# Mutating a nanobody against a DUF982 domain protein

The starting design is a nanobody that sits mostly on the helices of a DUF982 domain-containing protein from Hyphomicrobiales. Everything said here about structures and binding is computed, not measured.

Target: MSKRYHERWKRPVTVQLPSHGMQIVGSTHDAAECLMELWLPKDTSRAYDEALRVCLAVYDGEEPPEAARSAFVAAAAAAAIPYDQ

Starting nanobody, numbered sequentially along the chain: QVQLQESGGGLVQAGGSLRLSCAASGTIFDINVMGWYRQAPGKQREWVAGITRSGFTIYADFVKGRFTISRDNAKNTVFLQMNSLKPEDTAVYYCNRMTPFGRPSPGPWGKGTQVTVSS

Folding the sequences together gives this model.
């Protein structure tokens, strides 16, 4: 819905996913794809759920893109995924 | 190797309720957000609701408050409780893994379950 869903973050986040290797995540859209298509199995953390919620909120125009970046980093941290922010 | 079996549809009058079920097999249930979609005749399939493995739920704007998605991870089953049904809810309902917003759903799809709401 929101055009800001694809807006590039000021700095991308790089994550090292167990099954998909290094991913460069530069937008809310990239973060949502990573969380929904590439993420480690059976993640039940609240940080994962929050990152997904914020990505949807950006899509709906209710949150700024940088909020999705922050939530995505928190999800990576909670899952013990190596990242460079 | 993923099998999706939707059930629980039927004919109800406006204002009525239905509970849909989806039995999923294979690895789809292990790592993905699960969702419900619907397709009315002559229209594109549209997202209805999604749920994470921990039970966090998300809904399309048009159904929030009337429908409740839930899942039973031990039984690999997803449910959609549909209340206050309207004629515009008439569609075939499908479950699948949820894809990122703005992306086409990937398939494969089950046969779906028909929901018909009479005025």
């Amino acid at each position: 819905m929101s055009k800001r869903y694809h807006e590039r973050w000021k700095r991308p986040v790089t994550v090292q996913l167990p099954s998909h290797g290094m991913q460069i995540v530069g937008s809310t859209h990239d973060a949502a794809e990573c969380l929904m298509e590439l993420w480690l199995p059976k993640d039940t953390s609240r940080a994962y759920d929050e990152a997904l919620r914020v990505c949807l909120a950006v899509y709906d125009g209710e949150e700024p893109p940088e909020a999705a970046r922050s939530a995505f980093v928190a999800a990576a941290a909670a899952a013990a995924i190596p990242y460079d922010q | 190797q993923v099998q999706l079996q939707e059930s629980g549809g039927g004919l109800v009058q406006a204002g009525g309720s239905l509970r849909l079920s989806c039995a999923a097999s294979g690895t789809i249930f292990d790592i993905n957000v699960m969702g419900w979609y619907r397709q009315a005749p002559g229209k594109q399939r549209e997202w209805v609701a999604g749920i994470t493995r921990s039970g966090f739920t998300i809904y399309a704007d048009f159904v929030k408050g009337r429908f409740t998605i839930s899942r039973d991870n031990a039984k690999n089953t997803v449910f959609l409780q549909m209340n206050s049904l309207k004629p515009e809810d008439t569609a075939v309902y499908y479950c699948n893994r949820m894809t990122p917003f703005g992306r086409p759903s990937p398939g494969p799809w089950g046969k779906g379950t028909q929901v018909t709401v009479s005025s």

The binder's CDR2 gathers around target Asp49 and reaches the loop holding Lys42 and Thr44. CDR3 covers target Met36, Leu56 and Tyr59 and pairs arginines with Glu33 and Glu37. Each candidate is built on the running best and replaces it only if it fares better.

## Val33→Ile and Phe101→Leu

Predicted binding deteriorates sharply. Binder Val33 in CDR1 rests on target Met36, and binder Phe101 in CDR3 on target Leu56 and Tyr59. The candidate has no reliable pose, and either the added bulk or the lost ring could be responsible.

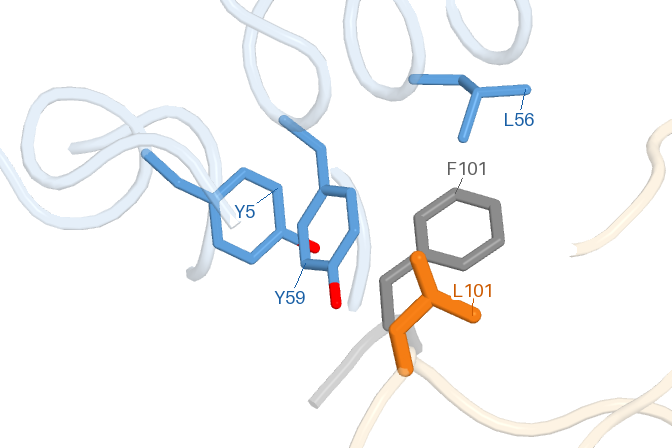
Phe101→Leu near target Tyr5, Leu56 and Tyr59, with the old side chain gray, the new one orange and target residues blue. Throughout, dashed lines are the polar contacts of just the one model drawn; the text follows the consensus of the predictions, so the two can differ.

## Phe56→His and Phe101→Gln

This pair disfavors binding in the model. Binder Phe56 in CDR2 lies against target Asp49 and Arg53. Both phenylalanines become more polar, plausibly weakening their packing, and no dependable pose remains.

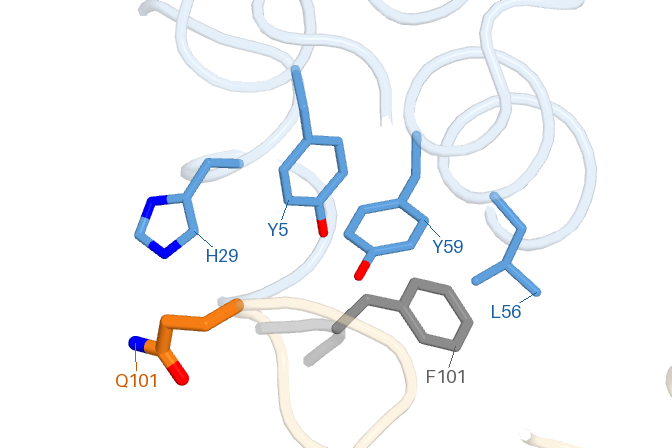
Phe101→Gln with target Tyr5, His29, Leu56 and Tyr59.

## Phe56→Arg

This candidate is expected to bind far more loosely, and its placement is uncertain. Arginine could in principle pair with target Asp49, but it gives up the flat ring and brings positive charge toward target Arg53.

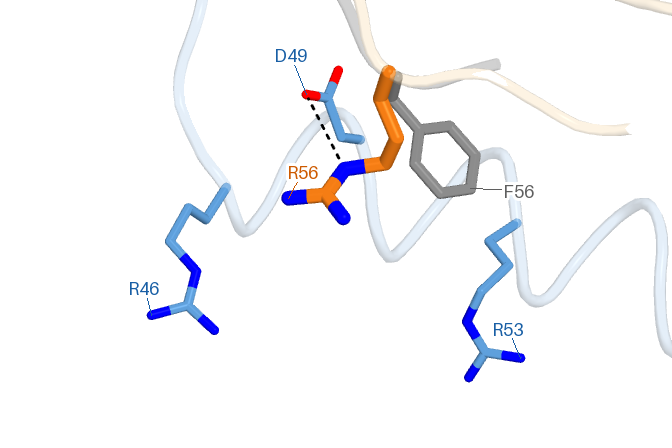
Phe56→Arg with target Arg46, Asp49 and Arg53.

## Val33→Pro and Phe101→Leu

Modelled binding deteriorates, with no convincing pose. Proline may distort CDR1 near target Met36, while leucine again removes the ring from target Leu56 and Tyr59. Phe101 is never changed alone, so its share stays unclear.

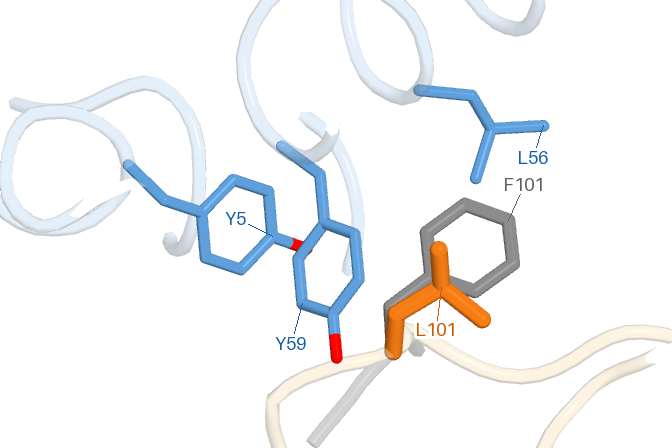
Phe101→Leu with target Tyr5, Leu56 and Tyr59.

## Ile31→Trp and Thr52→Lys

These mutations strongly disfavor predicted binding. Binder Ile31 only grazes target Pro41, whereas binder Thr52 packs against target Asp49 and hydrogen-bonds to it. Both replacements are larger, and lysine lacks the hydroxyl. Either could explain why the pose becomes unreliable, and the starting design remains the running best.

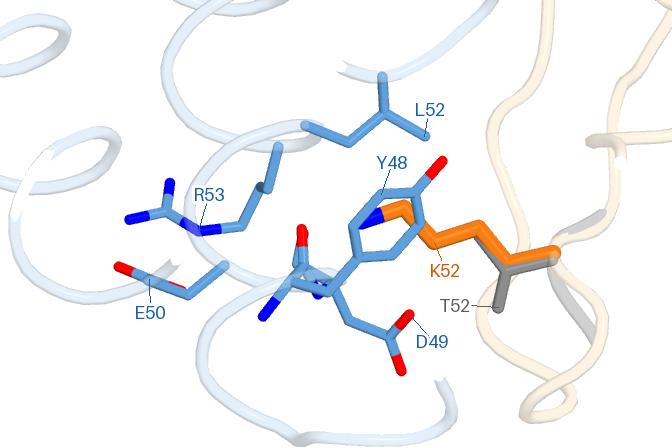
Thr52→Lys, overlaid on the earlier pose, with target Tyr48, Asp49, Leu52 and Arg53.

## Asp30→Asn and Thr99→Tyr

This candidate is predicted to bind more tightly and becomes the running best. In CDR1, Asp30 brushes target Pro41 and Lys42, and Asn30 just as lightly touches Trp39 and Pro41. In CDR3, Thr99 skims target Met36 and Glu37, whereas Tyr99 packs against Glu37.

Binder Arg53 also gains target Thr44, and binder Phe101 gains target Tyr5 and Cys55. The interface seems to seat more fully, though neither mutation can be credited alone.

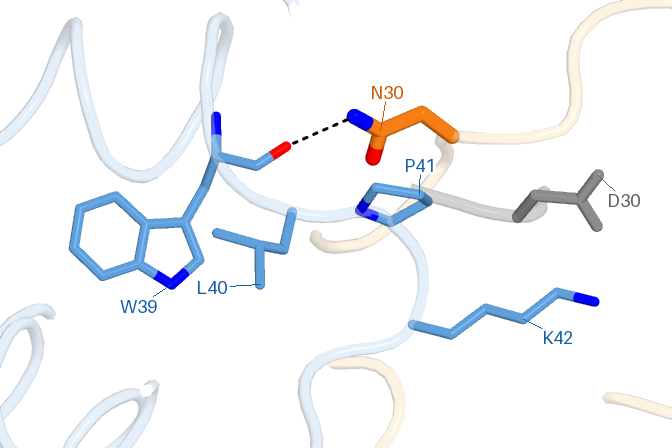
Asp30→Asn with target Trp39, Leu40, Pro41 and Lys42.

## Asn30→Ile and Ile58→Val

Computed binding deteriorates, so the pair is dropped. Binder Ile30 loses asparagine's light touch on target Trp39 and Pro41. In CDR2, Ile58 spans target Leu52 and Leu56, but the shorter valine reaches only Leu56. Thinner hydrophobic packing is a plausible cause, although position 30 may contribute.

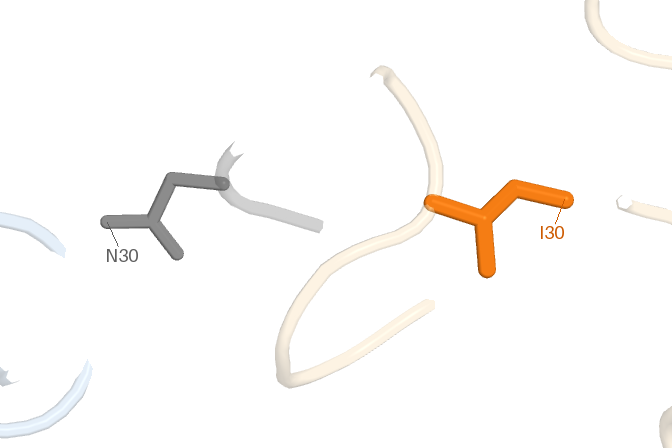
Asn30→Ile, with the old binder overlaid on the new pose and no target residue close enough to draw.

## Phe56→Asp

This mutation strongly disfavors modelled binding and leaves no trustworthy pose. Aspartate might suit target Arg53, but it would sit near target Asp49. With either charge faring badly here, the ring's packing is probably what counts.

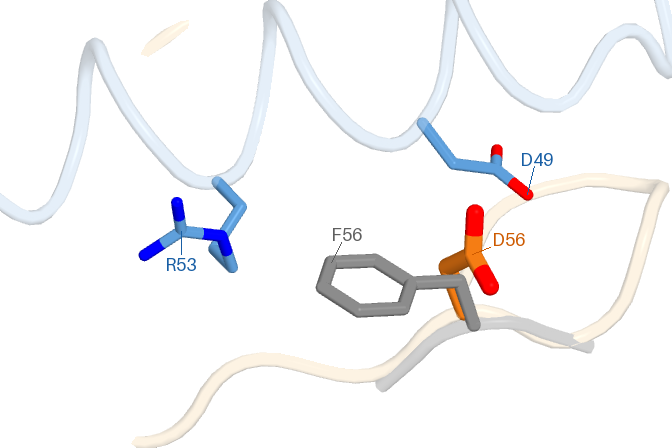
Phe56→Asp, overlaid on the earlier pose, with target Asp49 and Arg53.

## Thr52→His

The binder is expected to hold the target far more loosely, and cannot be placed with confidence. Histidine can form hydrogen bonds, but its ring probably fits poorly where threonine's compact hydroxyl meets target Asp49.

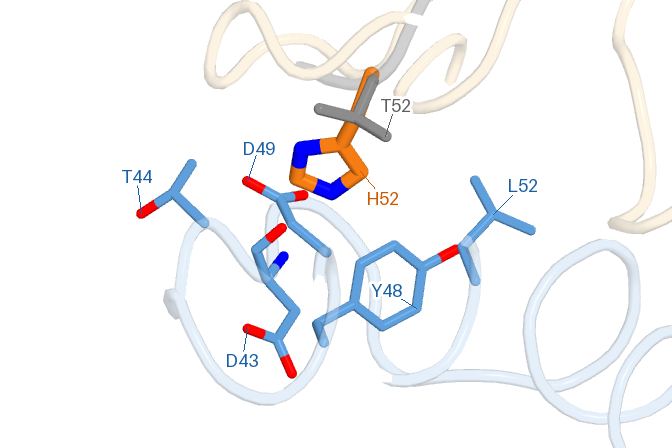
Thr52→His, overlaid on the earlier pose, with target Asp43, Thr44, Tyr48, Asp49 and Leu52.

## Phe29→Tyr and Tyr99→Ile

Predicted binding improves, and both mutations carry forward. Binder position 29 in CDR1 makes no lasting contact with either side chain. Ile99 packs against target Glu37 as tyrosine does, and binder Phe101 loses target Cys55. These contacts don't explain the gain.

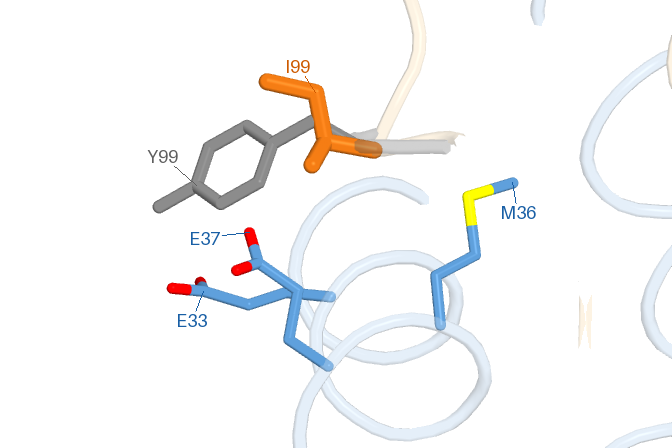
Tyr99→Ile with target Glu33, Met36 and Glu37.

## Arg97→Ser and Gly102→Leu

These CDR3 mutations heavily disfavor binding in the model, and no clear pose emerges. Serine cannot replace binder Arg97's salt bridge to target Glu37. Binder Gly102 just grazes target Tyr59, and leucine there could crowd the surface or restrict the loop.

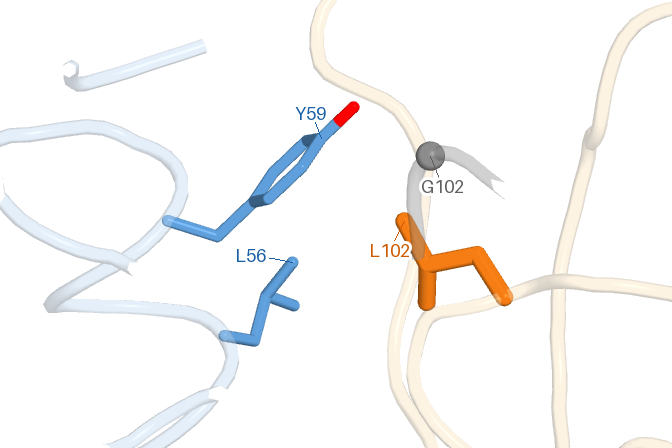
Gly102→Leu, overlaid on the earlier pose, with target Leu56 and Tyr59.

## Arg103→Thr

This candidate is predicted to bind more loosely. Binder Arg103 bridges to target Glu33 and Glu37, while the short, neutral threonine only brushes target His29. A new hydrogen bond from binder Phe101's backbone to target Tyr5 apparently cannot make up for the lost charge pairing, so arginine stays.

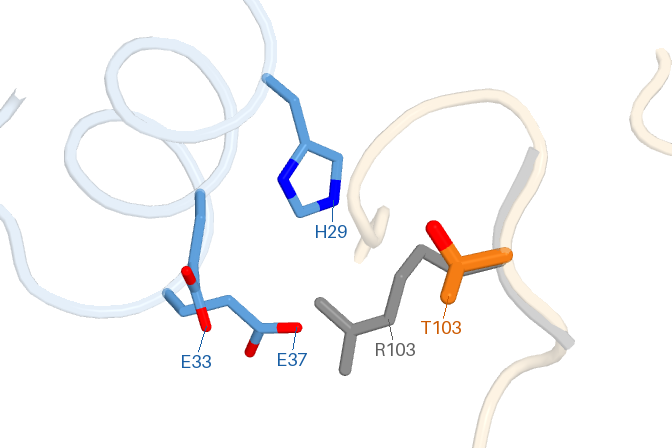
Arg103→Thr with target His29, Glu33 and Glu37.

## Tyr59→Lys and Arg97→Asn

Modelled binding deteriorates sharply, leaving the pose uncertain. The binder's own Tyr59 in CDR2 has no persistent target contact, so suspicion falls on losing Arg97's salt bridge to target Glu37. That fits the serine result, though neither candidate isolates position 97.

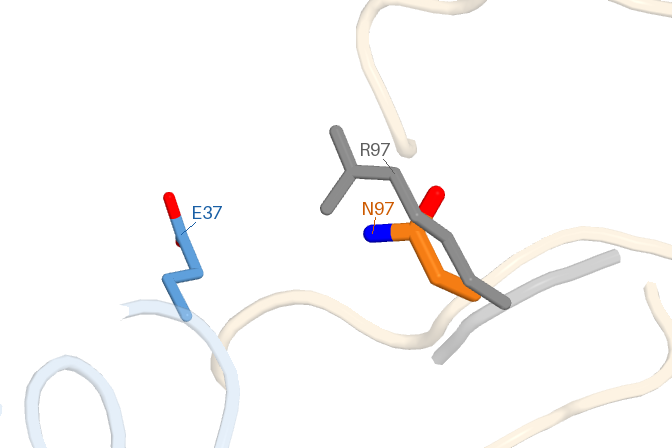
Arg97→Asn with target Glu37.

## Arg53→Tyr

This CDR2 mutation favors predicted binding and gives the new running best. Tyrosine lies against target Lys42 and Thr44, as arginine does, and binder Met98 picks up packing on target Met36. A neutral ring probably suits this loop because it can rest along the lysine without like-charge repulsion.

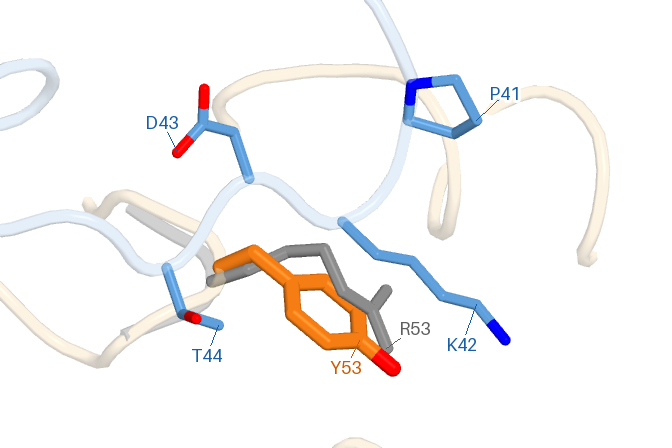
Arg53→Tyr with target Pro41, Lys42, Asp43 and Thr44.

## Thr52→Ser and Met98→Leu

This candidate is expected to bind more loosely and is set aside. Binder Ser52 keeps the hydrogen bond to target Asp49 but loses threonine's packing against Tyr48 and Asp49. Binder Leu98 still meets target Met36. Elsewhere, binder Asn32 gains target Lys42, while binder Ile58 loses target Leu52. Threonine's methyl group may matter, but leucine could share the blame.

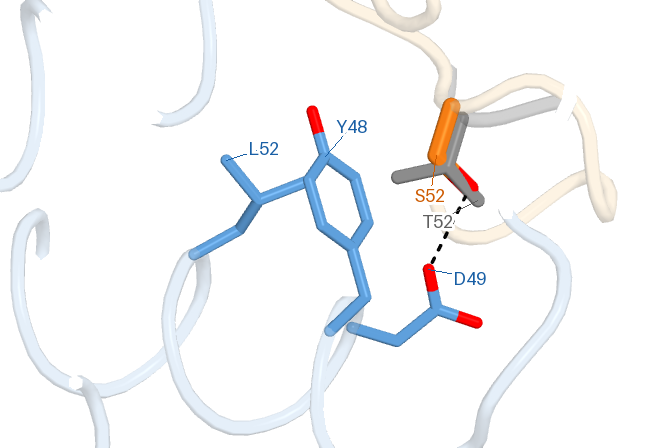
Thr52→Ser with target Tyr48, Asp49 and Leu52.

## Tyr53→Arg and Ile99→Leu

Computed binding deteriorates sharply, with no reliable pose. Arginine returns beside target Lys42, and leucine replaces an isoleucine that now only skims target Met36 and Glu37. The previous running best holds a pose with Arg53 and differs from this candidate only at position 99, which implicates leucine. Such light contacts don't explain why.

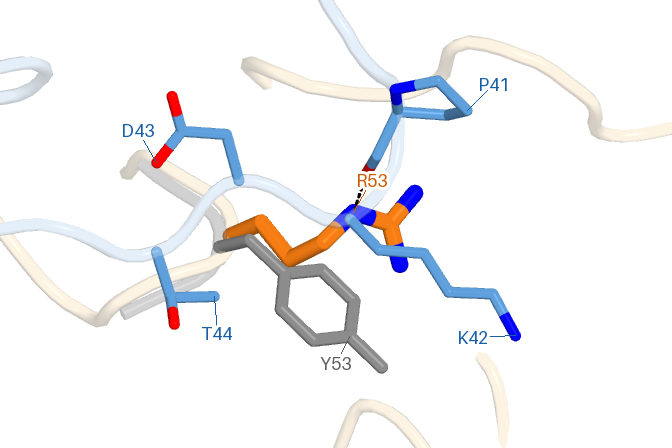
Tyr53→Arg with target Pro41, Lys42, Asp43 and Thr44.

## What the target wants

The best design overall carries Phe29→Tyr, Asp30→Asn, Arg53→Tyr and Thr99→Ile. It is predicted to bind far better than the start, with a confidently modelled interface.

Final design: QVQLQESGGGLVQAGGSLRLSCAASGTIYNINVMGWYRQAPGKQREWVAGITYSGFTIYADFVKGRFTISRDNAKNTVFLQMNSLKPEDTAVYYCNRMIPFGRPSPGPWGKGTQVTVSS

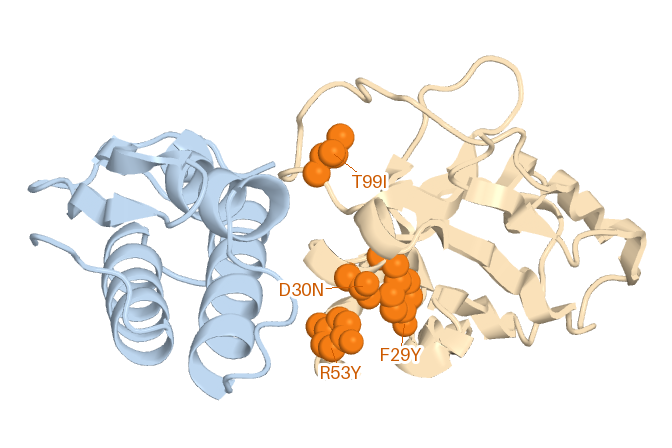
The final complex, with the target pale blue, the binder pale orange and side chains that differ from the start as orange spheres.

In the binder's CDR2, the predictions favor compact Thr52, which joins Ser54 in hydrogen-bonding to target Asp49. They also favor a neutral aromatic at 53 against the target's Lys42 loop, and phenylalanine at 56 across target Asp49 and Arg53.

In CDR3, they favor arginine at 103 for target Glu33 and Glu37 and, less certainly, at 97 for Glu37. Binder Pro100, never varied, rests on the same helix, and isoleucine is the preferred residue at 99.

Hydrophobic packing completes the interface, although the evidence here comes from paired mutations. Binder Phe101 covers target Tyr5, Met36, Leu56 and Tyr59, and binder Met98 meets target Met36. Binder Ile58 spans target Leu52 and Leu56, while binder Val33 now sits on target Tyr48 and Leu52.

The predictions argue against bulk at binder position 52, either charge at 56, leucine at 99, and stripping positive charge from the CDR3 residues that face the target's glutamates.